# Fitting a nanobody to a DUF2019 domain

Oily side chains are easiest to bury when no charge has to be buried with them, and this site mixes the two. On the DUF2019 domain-containing protein from Hyphomicrobiales, the hydrophobic M110, W113, I119 and F120 share a surface with the charged K79, K80 and D107. A binder must cover the first group while accommodating the second.

All structures and outcomes here were computed, with none measured by experiment.

Target sequence: MTRTKLASMSVPQLVELFTAIGLNQYTARMGDDIAKYNRLFDEMTLVVGELQRRAGDQRSALIKLYDHPNIQVRLAAAKKTLALAPSQARQLIEAVAGSGQPVYAGDAGMCLWALDQGIFKPA

Starting nanobody: QVQLVESGGGLVQPGGSLRLSCAASGFTSIVYIMGWFRQDPGKEREFVAALIVSDNELAYADSVKGRFTISRDNAKNTLYLQMNNPKPEDTAVYYCARFTRPAGSRPGPPKEYWGQGTQVTVSS

The two are predicted to dock like this:
């Protein structure tokens, strides 16, 4: 994945790529493949950065993923849009934190704790 | 056994640079935050910078943003704080910290692990 390739993609294509990365992260996390999870996270960071640099900050296009059936995709979309839709994103993260889903409830709870402590300041 | 060991503190001139290191060992959790805090004698510990690993997010206190850079070396399990253009106000004991949650844990505060601290003094 290169910055040049990302710059040539449409916003809908970038959202599809974000979703595909999130689905692969789910599989890596369930299989305890930490190295793969981290590489996919680096790729997701590039996709989100490209959306952010687009005119009008096109990270807002990820908000439609709040209804995606996969929990990793939903949680990632919410975390990456906290600066843009703080109430909606936080509601979703709170729902995941209270869901009892192993690993994901802890992940969401850590995000909420970091927000409340002023450690995580979404920009 | 878990361990956090800071190094790299010392005396630095205003406008210079200093790099702090924090070597972590014995940790197995993949849901964690690791970062730097600082404290003057008689004052409360102040947040400086953190890496939120589960989110691949970097966070900085407003007072250091643009001057300090947090980074990590996964191969060495080491967190760094690059302190550029330090000011006398940055004089403090700097602590490395790690906040973890066990897999499958319920919501609530994470476990906190702290290093012993390293003194940074910026000459006036």

Numbering is sequential along each chain and follows no antibody scheme. Every substitution was made in the nanobody, and each variant was compared with the parent sequence, the best design up to that point.

## V53G/S54I/R101Y

In CDR2, V53 grazed the target's F41, and S54 hydrogen-bonded to its D107. R101 in CDR3 lay against target G106 and M110, hydrogen-bonding to the glycine's backbone.

Predicted binding improved, and this variant became the parent sequence. G53 made no lasting contact, but I54 packed on target R29 and Y37, and Y101 covered G106, G109 and M110. The binder's I33 also reached target A114. Added nonpolar contact may have outweighed the lost hydrogen bonds.

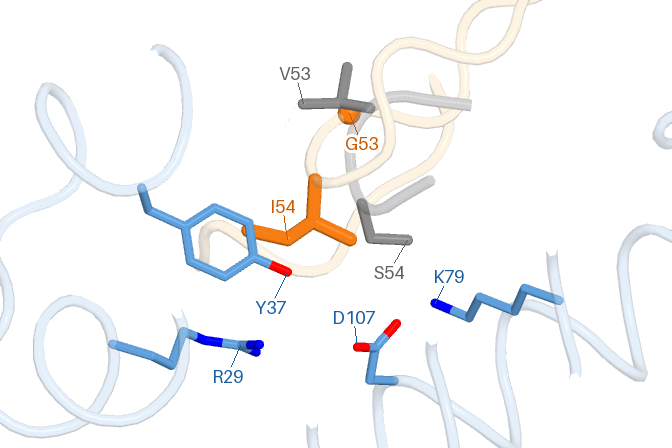
S54I and V53G near target R29, Y37, K79 and D107, with old side chains gray, new ones orange and target residues blue. These views use one predicted model apiece and draw its polar contacts as dashes; the text follows the consensus of the predictions, so the two can differ.

## A59M/F99W/Y101V

A59 in CDR2 rested on the target's I119, while in CDR3, F99 met its W113 and Y101 spanned G106, G109 and M110.

The variant ranked lower. M59 moved to target F120 and W99 reached M110, W113 and I119, but V101 kept only G106, and the binder's framework F47 lost I119. Those losses possibly outweighed the tryptophan's reach.

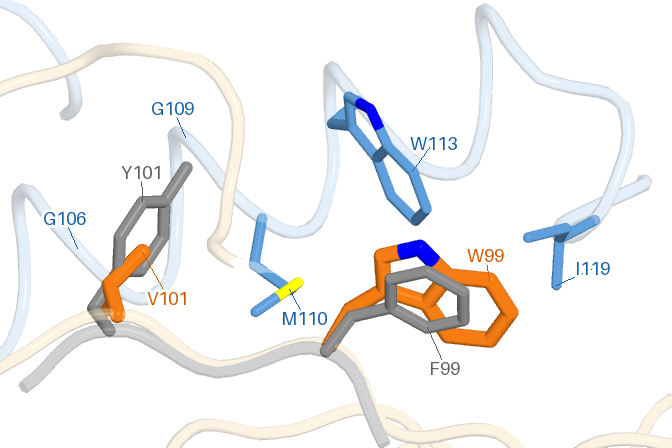
Y101V and F99W with target G106, G109, M110, W113 and I119.

## A59M/R106T

Here A59, on the target's I119, was replaced along with CDR3's R106, which had no consistent partner.

Predicted binding was essentially unchanged, and the parent sequence stayed. M59 touched target I119 and F120, while T106 remained unengaged. The binder's F37 gained I119 as its I33 lost A114, perhaps an even trade.

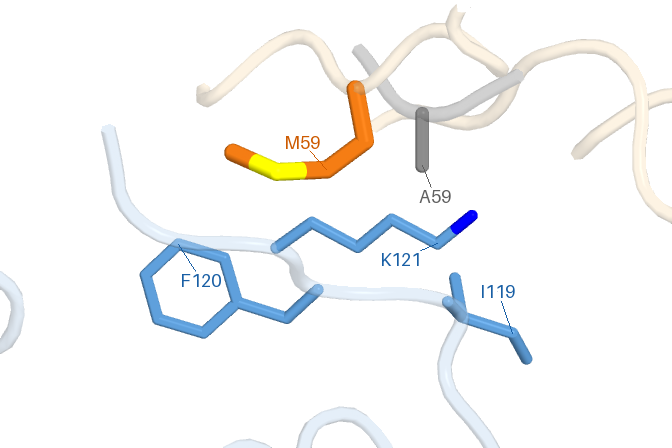
A59M beside target I119, F120 and K121.

## I33F/E57W/A59W

I33 in CDR1 sat against target M110, W113 and A114. In CDR2, E57 formed a salt bridge with target K80, and A59 touched I119.

This combination was expected to hurt badly, and no reliable complex emerged. Three large rings may have crowded the interface, and tryptophan could not replace the salt bridge.

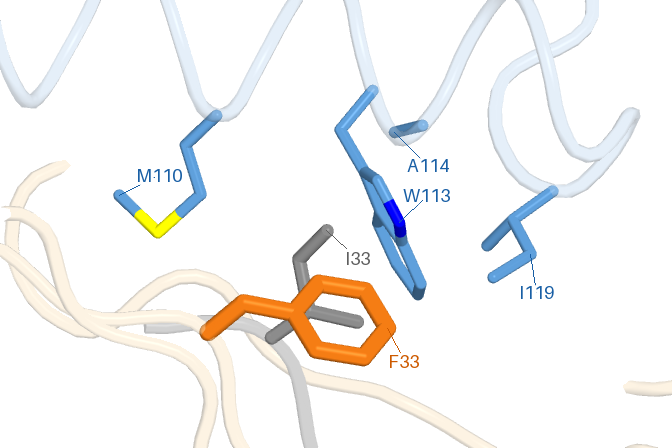
I33F among target M110, W113, A114 and I119.

## I33L/A50W

I33, on the target's M110, W113 and A114, became its isomer leucine, while A50, which skimmed I119, became tryptophan.

The pair ranked far lower, with no trustworthy binding geometry. Tryptophan may not fit the alanine's space, though leucine's different branching could also have mattered.

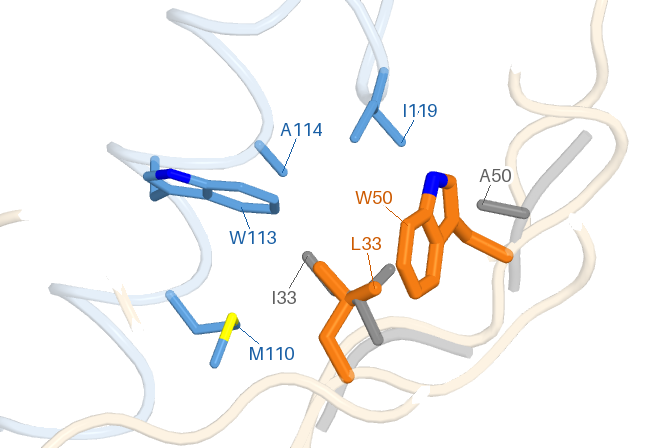
I33L and A50W with target M110, W113, A114 and I119.

## E57L/F99V

E57 paired with the target's K80, and F99 leaned on its W113.

Predicted binding fell sharply, and the nanobody could not be placed with confidence. Losing a charge pair and an aromatic contact together was a plausible cause.

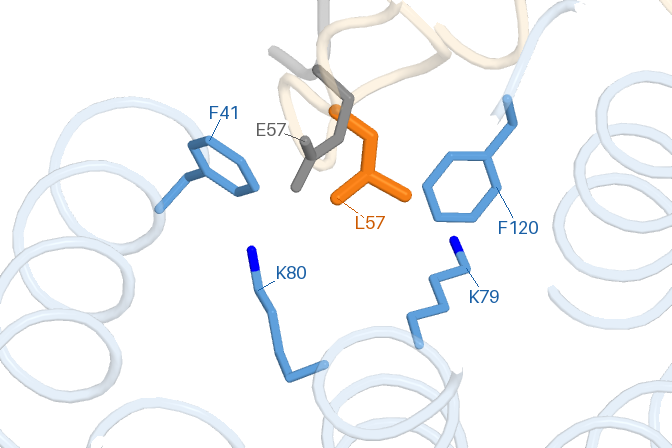
E57L near target F41, K79, K80 and F120.

## Y101L/P110A

Both CDR3 residues touched the target's M110, with Y101 also covering G106 and G109, and P110 meeting W113.

The variant was predicted to bind much more weakly, in an uncertain orientation. Leucine lacks tyrosine's flat face, and alanine lacks proline's backbone restraint, so the loop may have lost both fit and rigidity.

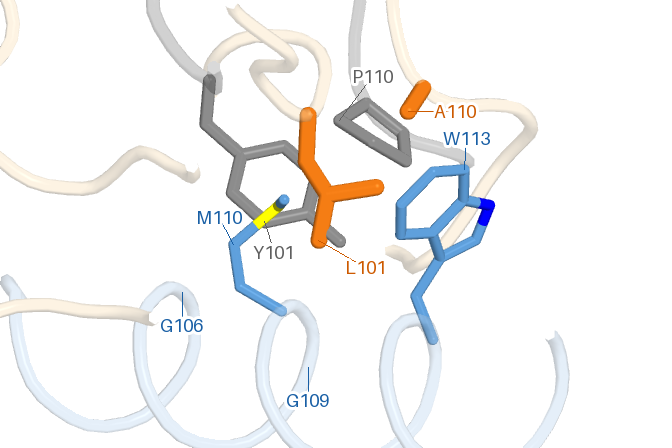
Y101L and P110A against target G106, G109, M110 and W113.

## Y32M/T100E

Y32 in CDR1 and T100 in CDR3 each only brushed the target's M110.

Predicted binding improved greatly, making this the new parent sequence. M32 and E100 were just as peripheral, but the binder's V31 now packed on target V103, G106 and D107. Meanwhile, its I30 left target I34 and its I33 left A114. The benefit may have been indirect, through a repositioned CDR1.

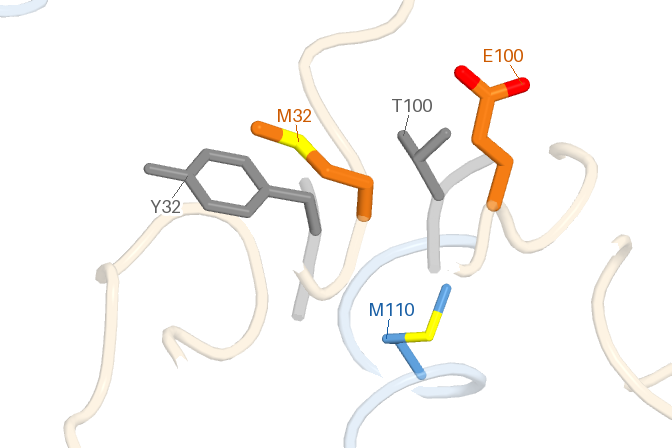
Y32M and T100E near target M110.

## I52A/I54S/Y101D

By now, I52 in CDR2 touched target A114, I119 and F120. I54 packed on target Y37, V103, Y104 and D107, with a backbone hydrogen bond to D107. Y101 still covered the target's G106, G109 and M110.

The variant ranked far lower and yielded no dependable model of the complex. All three replacements removed nonpolar surface, which likely weakened the packing.

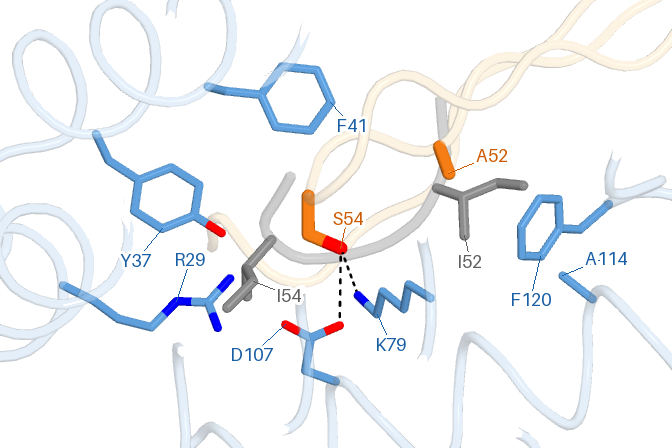
I54S and I52A with target R29, Y37, F41, K79, D107, A114 and F120.

## V31I/I54S/Y101R

V31 lay on target V103, G106 and D107. The other substitutions restored starting residues, replacing I54 on the target's Y37, V103, Y104 and D107, and Y101 on its G106, G109 and M110.

Predicted binding was reduced. I31 exchanged target D107 for M110, R101 kept the tyrosine's partners, and S54 hydrogen-bonded to Y37 and D107. The binder's I52 lost target A114 and I119. Polar bonds and small gains elsewhere apparently did not repay the lost packing.

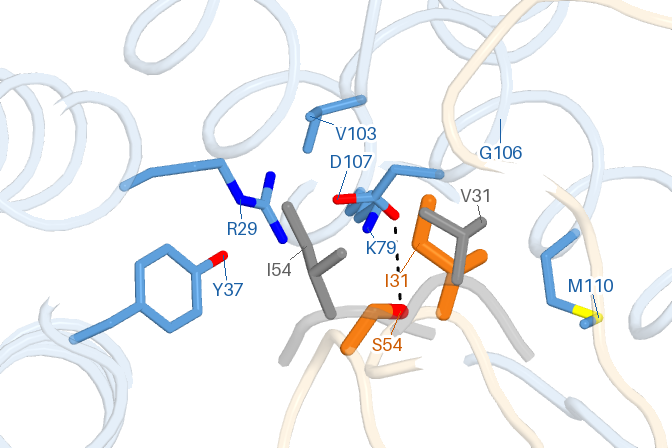
I54S and V31I with target R29, Y37, K79, V103, G106, D107 and M110.

## I30L/G104P

I30 in CDR1 barely reached the target's R29, and G104 in CDR3 had no stable contact.

These substitutions were expected to hurt severely. Neither new residue engaged the target steadily, so contacts do not explain the drop. Proline may have restricted the loop's shape.

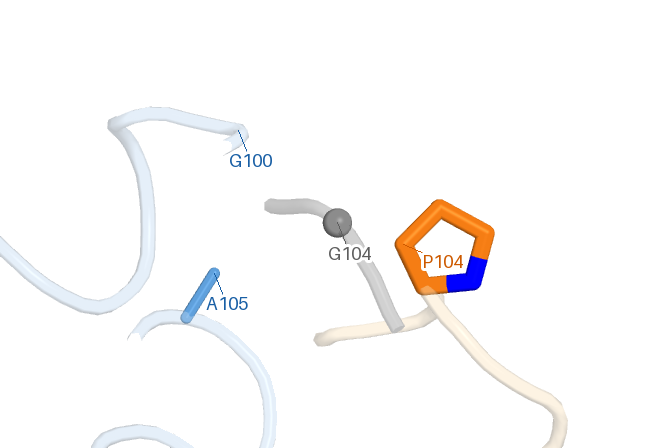
G104P near target G100 and A105.

## M32H/P107T

M32 grazed the target's M110, while CDR3's P107 had no regular partner.

The variant was predicted to bind more tightly and was carried forward as the parent sequence. H32 still only grazed M110 and T107 found no partner, leaving the gain unexplained by contacts.

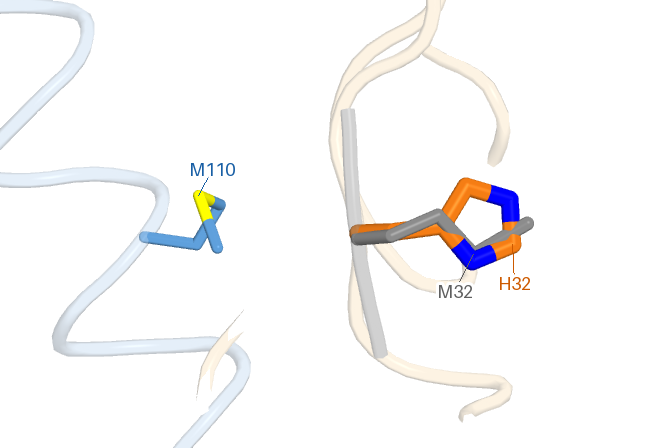
M32H beside target M110.

## I54S/Y101T/P110Y

I54 occupied the target patch of Y37, V103, Y104 and D107. Y101 covered target G106, G109 and M110, and P110 met M110 and W113.

Predicted binding dropped steeply, with no convincing placement. Smaller polar residues may have left gaps, while tyrosine at 110 could have disrupted CDR3.

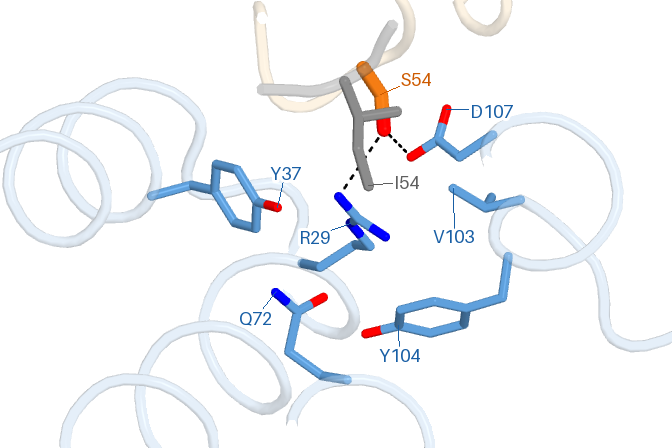
I54S with target R29, Y37, Q72, V103, Y104 and D107.

## I30Y/H32W/I54R

I30 now packed on target R29 and V103, H32 skimmed M110, and I54 lay against Y37, V103, Y104 and D107.

This set ranked far lower, and its geometry was unresolved. Extra bulk in CDR1 may have interfered, as might an arginine in a largely nonpolar patch.

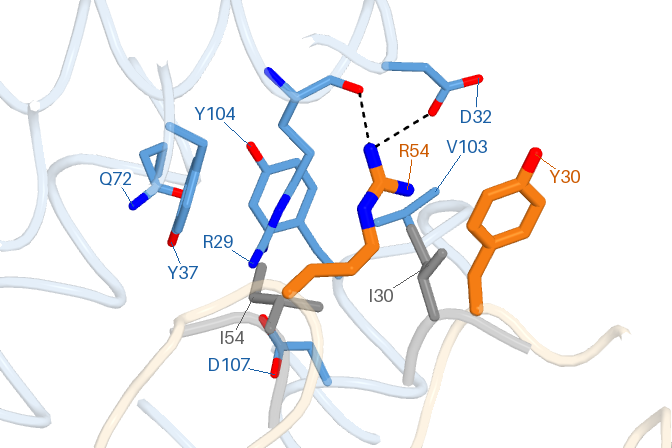
I54R and I30Y with target R29, D32, Y37, Q72, V103, Y104 and D107.

## V31I/I54S/E100T

V31 touched target V103, G106 and D107, and I54 touched Y37, V103, Y104 and D107. E100 only brushed the target's M110.

Much weaker binding was predicted. I31 again swapped target D107 for M110, S54 made only glancing contacts, and T100 stayed peripheral. The binder's I30 lost target V103, and its I52 lost A114 and I119, suggesting a looser fit despite a few new contacts.

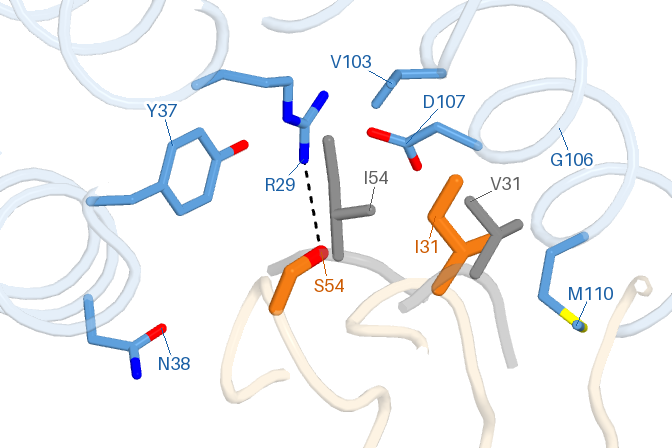
I54S and V31I with target R29, Y37, N38, V103, G106, D107 and M110.

## N56D/Y101N/G104R

N56 in CDR2 grazed target N38, Y101 covered G106, G109 and M110, and the binder's G104 was unengaged.

Predicted binding held about level, so the parent sequence was retained. D56 and R104 made no steady contacts, and the binder's I52 lost target I119. N101 packed on target M110 and hydrogen-bonded to the G106 backbone, which perhaps compensated for the missing ring.

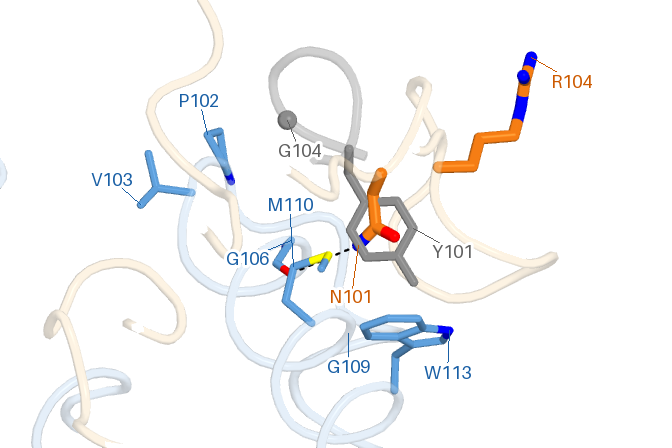
Y101N and G104R with target P102, V103, G106, G109, M110 and W113.

## I30P/D55E

I30 rested on target R29 and V103. D55 in CDR2 hydrogen-bonded to target Y37, packed on F41 and formed a salt bridge with K79, though it sat near the like-charged D107.

The variant ranked lower. P30 barely met target R29, and E55 packed on Y37 and F41 without either polar bond. The binder's V31 and I54 both lost target V103. The longer acid may have been misaligned, or proline may have shifted CDR1.

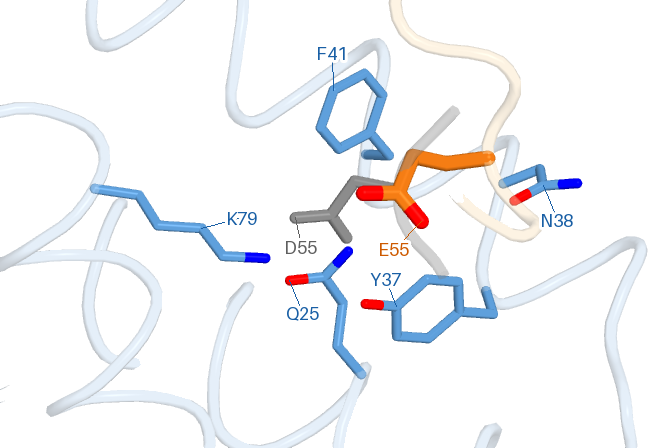
D55E with target Q25, Y37, N38, F41 and K79.

## I52A/F99Q

I52 packed on the target's A114, I119 and F120, and F99 on its W113.

The pair was expected to hurt greatly, and no credible arrangement was found. Both substitutions probably stripped cover from the same hydrophobic region.

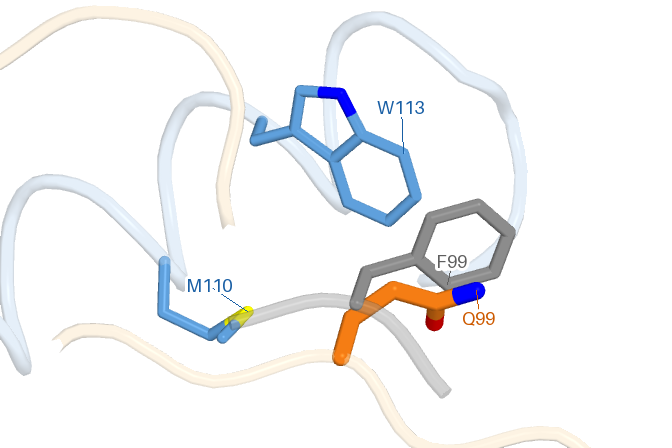
F99Q beside target M110 and W113.

## What this target wants

The best design carried Y32H/V53G/S54I/T100E/R101Y/P107T. It ranked far higher than the start, with a confidently predicted interface.

Final nanobody: QVQLVESGGGLVQPGGSLRLSCAASGFTSIVHIMGWFRQDPGKEREFVAALIGIDNELAYADSVKGRFTISRDNAKNTLYLQMNNPKPEDTAVYYCARFEYPAGSRTGPPKEYWGQGTQVTVSS

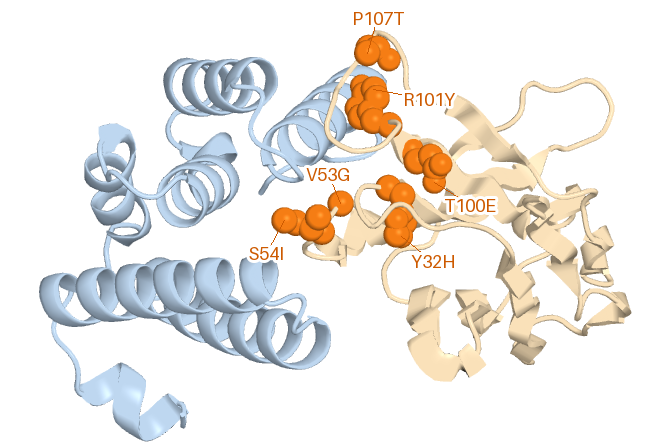
The final complex, with the target pale blue, the nanobody pale orange and side chains that differ from the start as orange spheres.

The predictions favor hydrophobic cover of moderate size. The binder's I33, F99 and P110 gathered around target W113, with F47, I52 and A59 on target I119. Aliphatic residues at binder positions 30, 31 and 54 packed around target V103. Binder position 101 suited tyrosine over target G106, G109 and M110, although a variant with hydrogen-bonding asparagine ranked similarly.

They also favor keeping the binder's D55 and E57 opposite target K79 and K80, and the peripheral H32, E100 and T107, whose roles remained unclear.

Because substitutions came in groups, the cautions apply to combinations. Predicted binding suffered in variants that shrank the binder's I52, made its position 54 polar, put proline at 30 or 104, or introduced large rings at 33, 50, 57 or 59.